An arginine on a strand of CheW, a chemotaxis coupling protein taken here from Clostridia, stood out in the site covered by a 73-residue minibinder. In the starting design, aspartates from the binder paired with its positive charge, while the binder's third helix ran across the neighboring strands.

The target sequence: MADYQYVVFKLGDGWYAGNIMNIREIVKPMAITPVPNNPPFIEGVIKLRGEVIPVLDLKKRFKLGTYDENSQHTRFIIAEVDYKPIAFIVDEVREVLRLEDKDIGPIPDVVAIGKEYITGTAENNGRLVILLDMAKILTVDEREVLAAIS

The starting binder: SNEELFYETYKALRYIEQTKDYGDKRIYKEMKAALGRLKKSLKDNPKDDPNDQVVKHFQAAKAEYYIKEIEAN

That arginine was the target's R75, and its partners were the binder's D49 and D52. Along helix 3, N51, V54, V55, H57, F58, K62 and Y65 lined the interface, with Y7 and Y10 among the contributors from helix 1. All structures and binding outcomes described here came from computation, with nothing measured at the bench.

The first variant, F58→H, raised predicted affinity sharply. In the middle of helix 3, the phenylalanine had rested against the target's V7, I20, I23, R24, E25 and I26. Histidine kept the hydrophobic neighbors, let go of R24 and E25, and added hydrogen bonds to the backbone of I20 and I23. Its ring probably suited a spot where greasy side chains surround available backbone groups, which phenylalanine cannot hydrogen-bond to. Elsewhere the binder's Y10 gained contact with the target's E25 and R49, while some polar links disappeared, including the D52 salt bridge. This variant became the current lead.

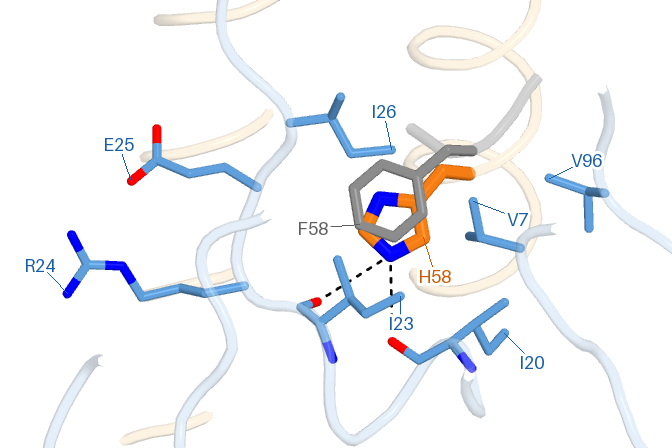
F58→H beside the target's V7, I20, I23, R24, E25, I26 and V96, with the old side chain in gray, the new one in orange and target residues in blue. Dashes in these pictures mark polar contacts in a single prediction; the description keeps to bonds found in a majority of the models.

Q59→Y + A63→L left predicted affinity about level. Neither helix 3 position had made lasting contact with CheW. The tyrosine only grazed the target's R24 and E25, the leucine found no partner, and the binder's H58 lost its hydrogen bond to I20. The added bulk brought no net benefit, and the lead stayed.

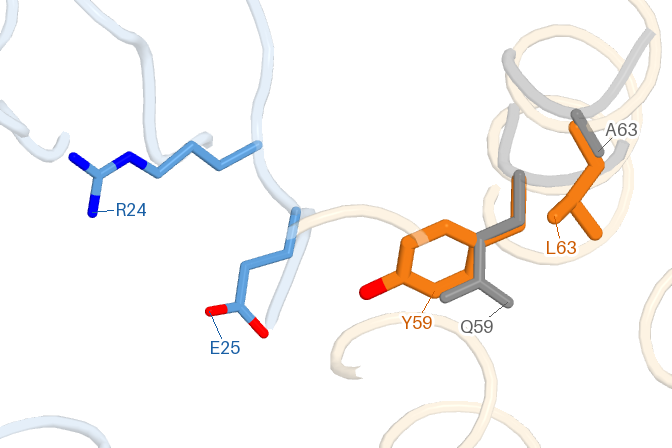
Q59→Y + A63→L, shown with the target's R24 and E25.

V54→I was predicted to diminish binding. Both side chains lay against the target's strand at V93, R94 and E95, so the contacts offered no explanation. Perhaps the extra carbon was awkward where helix and strand met.

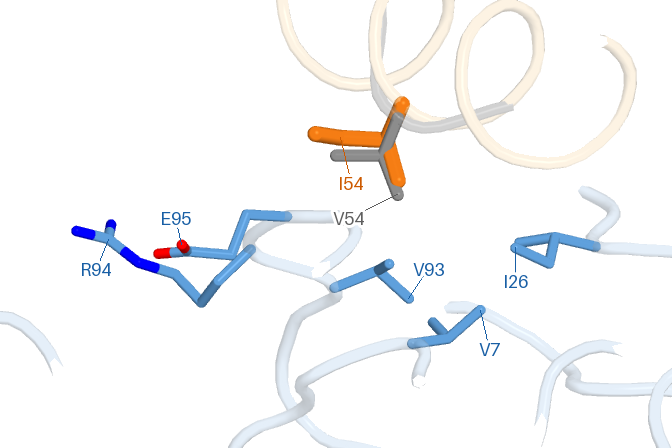
V54→I near the target's V7, I26, V93, R94 and E95.

With H58→Y + K62→W, predicted affinity fell steeply. The histidine had hydrogen-bonded to the target's backbone, and the lysine, one helical turn along, had done so at I23 while lying against I20 and M21. The model could not place the new variant reliably. Larger rings may have crowded this region, though the blame could not be divided between them.

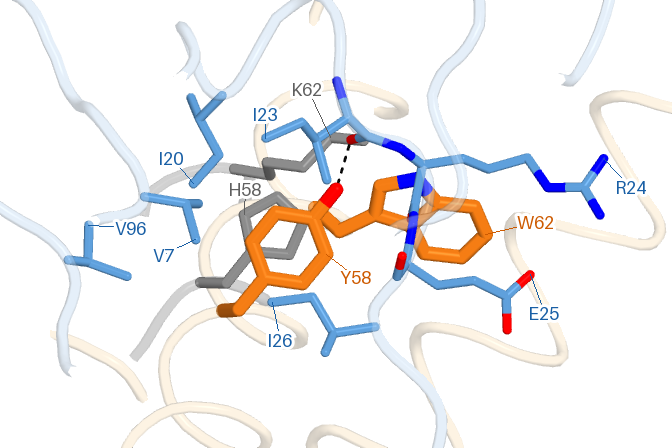
H58→Y + K62→W with the target's V7, I20, I23, R24, E25, I26 and V96.

Y10→N + K62→I was predicted to destabilize the complex severely. On helix 1, the tyrosine had covered the target's R24, E25 and R49, a spread that a short asparagine would struggle to match. Isoleucine, meanwhile, lacks lysine's hydrogen-bonding tip. Either loss might have mattered, and no dependable bound structure emerged.

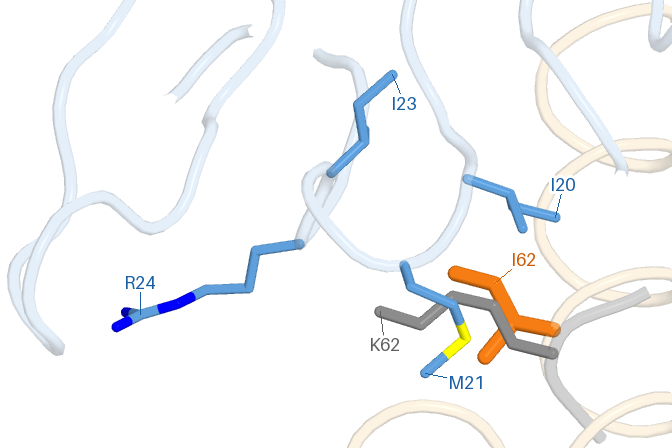
K62→I near the target's I20, M21, I23 and R24.

For E17→M, the predicted drop in affinity was large. This helix 1 glutamate had no persistent partner on CheW, and methionine merely brushed the target's Y83. Nearby, however, the binder's Y10 came away from E25 and R49, and its R14 no longer lay against R24. The change seemed to act indirectly, by altering how helix 1 sat on the target.

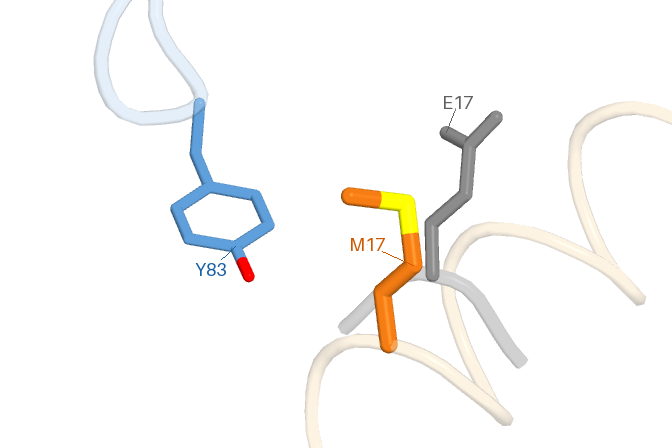
E17→M beside the target's Y83, with the old binder superimposed on the new pose.

E64→R greatly diminished predicted binding. The helix 3 glutamate had formed a salt bridge with the target's R98, and the change would put a positive charge opposite another. Repulsion was a plausible cause, although the resulting complex was too uncertain to inspect.

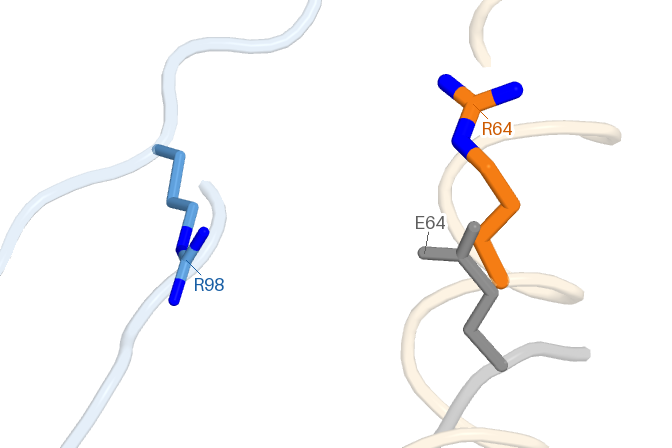
E64→R and the target's R98.

N51→E + V54→F sent predicted affinity far down. Early in helix 3, the asparagine had touched the target's R75 and V93, with the valine along the V93 to E95 strand. No credible arrangement was found for the replacements. A bulky ring could have fitted poorly where even isoleucine had been unfavorable, but the glutamate's part remained unknown.

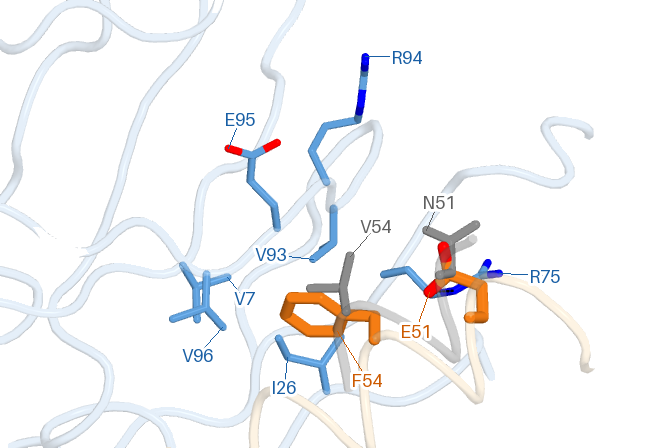
N51→E + V54→F with the target's V7, I26, R75 and V93 through V96.

E17→Q + N51→L was predicted to weaken binding substantially. Position 17 still had no steady partner, while leucine at 51 left the target's V93 and lay against K28 and R75. The binder's D49 switched its salt bridge from R75 to K28, V54 lost R94, and Y10 lost R24. This suggested a shifted binder, though neither change was tested alone.

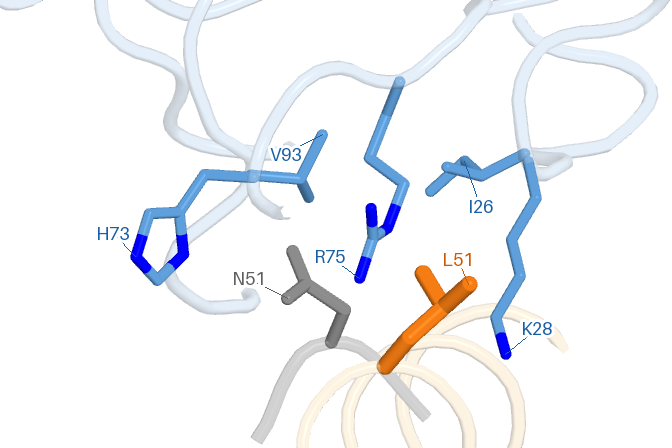
N51→L among the target's I26, K28, H73, R75 and V93.

Y66→R strongly destabilized the modelled complex, leaving no trustworthy binding geometry. Late in helix 3, the tyrosine had leaned on the target's M21. Methionine's nonpolar, sulfur-containing side chain pairs well with aromatic rings, and a flexible, charged arginine was probably a poor substitute.

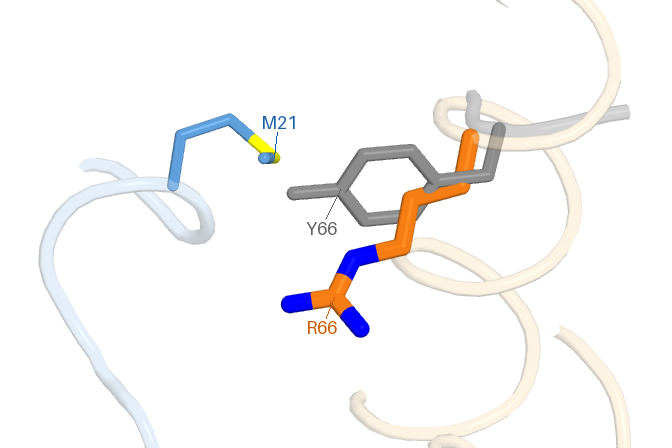
Y66→R next to the target's M21.

Predicted affinity plunged with Y10→W + H58→N. The tyrosine's place on the target's R24, E25 and R49 went to a larger ring. Asparagine could in principle hydrogen-bond as histidine had, but would offer less surface to V7, I20, I23 and I26. With the binder's position unresolved and both changes present, the cause stayed open.

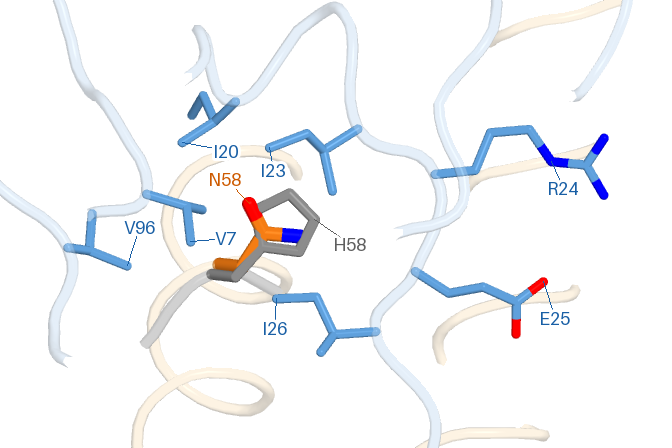
H58→N with the target's V7, I20, I23, R24, E25, I26 and V96.

Y66→F made essentially no difference to predicted binding, and the lead was kept. Phenylalanine rested on the target's M21 just as tyrosine had, while farther away the binder's E17 came near the similarly charged E80. Read alongside the arginine result, this suggested that position 66 needed its ring and could spare the hydroxyl.

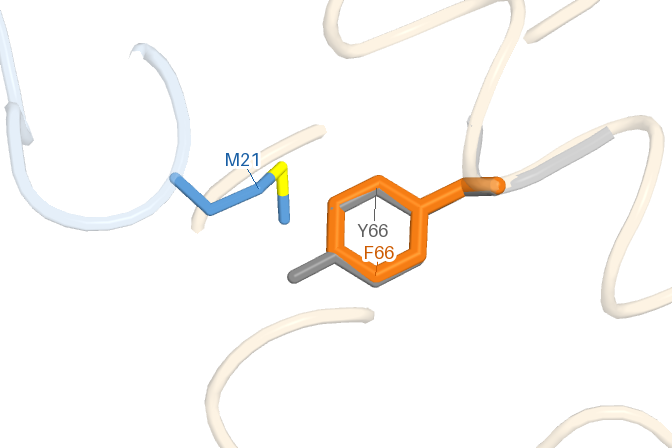
Y66→F next to the target's M21.

K39→E + N51→Q was predicted to boost binding. Position 39, on helix 2, had no lasting target contact before or after. Glutamine at 51 kept asparagine's contacts with the target's R75 and V93, added E92, and hydrogen-bonded to the backbone of H73 and V93. Its extra methylene plausibly brought the amide within reach of those groups, although a contribution from the charge reversal at 39 could not be excluded. Both changes joined H58 in the current lead.

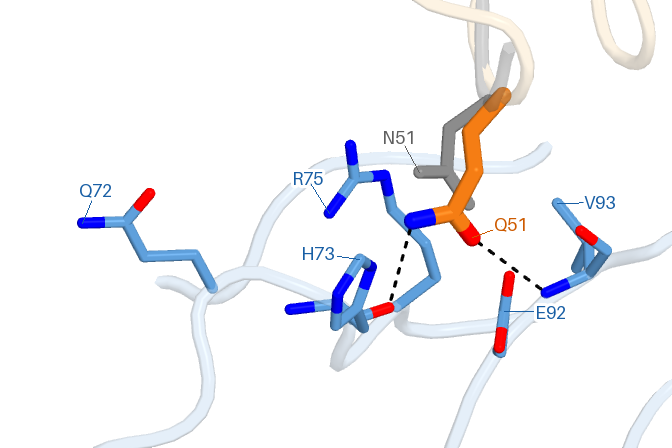
N51→Q among the target's Q72, H73, R75, E92 and V93.

D49→E lowered predicted affinity by a wide margin. From the loop before helix 3, the aspartate had formed a salt bridge with the target's R75. Glutamate carried the same charge yet held no stable contact, so side-chain length appeared critical. A salt bridge between the binder's E64 and the target's R98, absent from the current lead, reappeared without making up the difference.

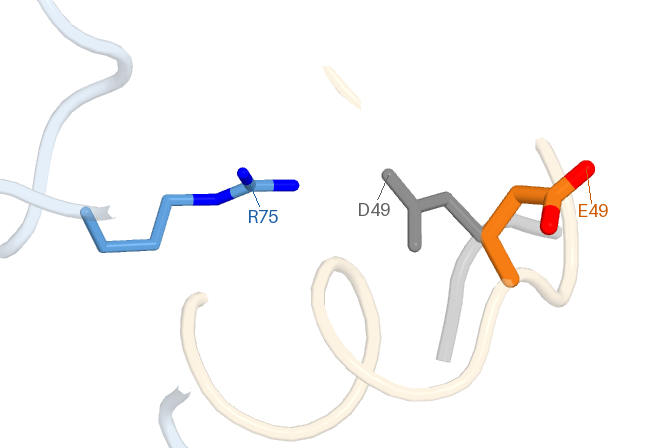
D49→E and the target's R75.

R14→P + V55→M was predicted to destabilize the complex markedly. The helix 1 arginine had paired with the target's E80 and lain against R24 despite their shared charge. Proline retained neither interaction and also tends to disrupt helices. Methionine at 55 still touched the target's I26, though the binder's K62 lost M21. Proline was the likelier culprit, but it was not tested separately.

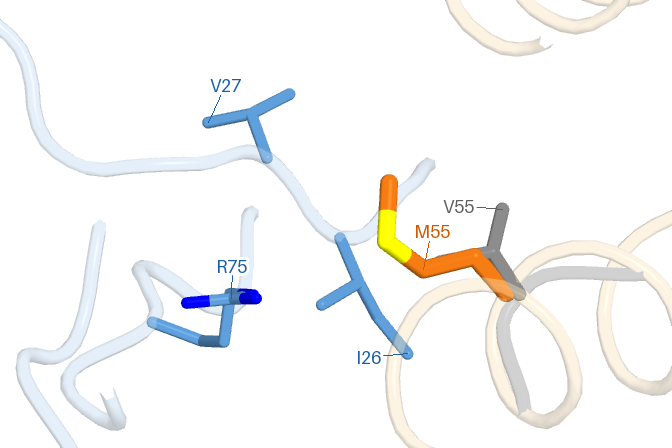
V55→M near the target's I26, V27 and R75.

Predicted affinity held roughly steady with V55→I, so the lead remained. Isoleucine met the target's I26 as valine had, while the binder's H58 lost contact with that residue. The same substitution that had been unfavorable at position 54 was tolerated next door.

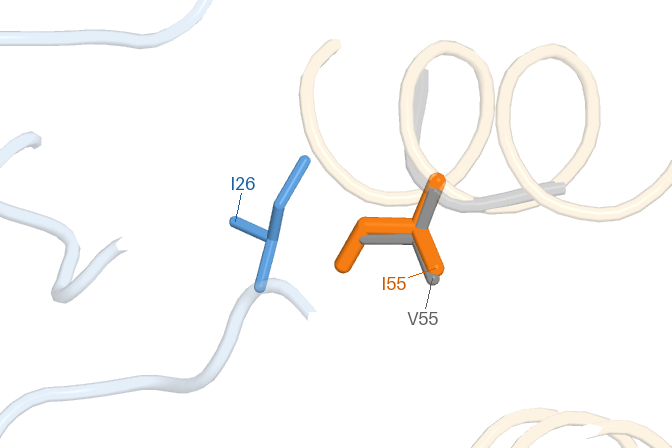
V55→I against the target's I26.

The best design overall carried F58→H + K39→E + N51→Q. Its interface was modelled with confidence, and its predicted affinity was far above that of the start.

The final binder: SNEELFYETYKALRYIEQTKDYGDKRIYKEMKAALGRLEKSLKDNPKDDPQDQVVKHHQAAKAEYYIKEIEAN

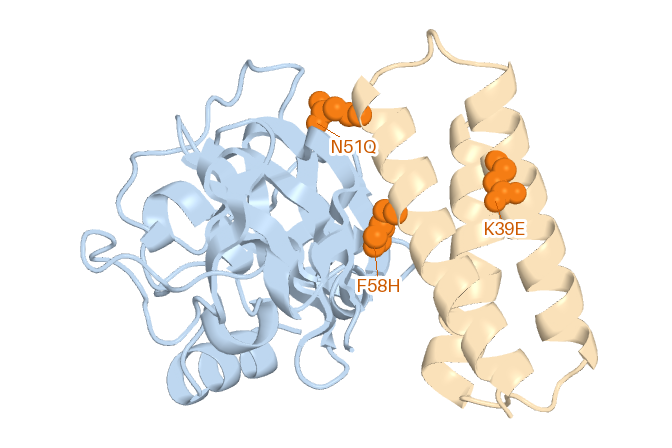
The whole final complex, with CheW in pale blue, the binder in pale orange and side chains that differ from the start as orange spheres.

On this face of CheW, the predictions favored a helix that combined close packing with hydrogen bonds to the target's backbone. The best-supported choice was histidine at binder position 58, reaching I20 and I23. Glutamine at 51, reaching H73 and V93, and lysine at 62 were also favored, though only in paired changes. The target's R75 preferred a short aspartate at 49, its V93 to E95 strand a small valine at 54, and its M21 an aromatic ring at 66, while I26 accepted valine or isoleucine at 55. On helix 1, the predictions supported keeping Y10, R14 and E17, although the first two were never changed alone. They argued against positive charge at 64 or 66, longer side chains at 49 or 54, and, less certainly, bulky rings at 58 and 62 or proline within helix 1.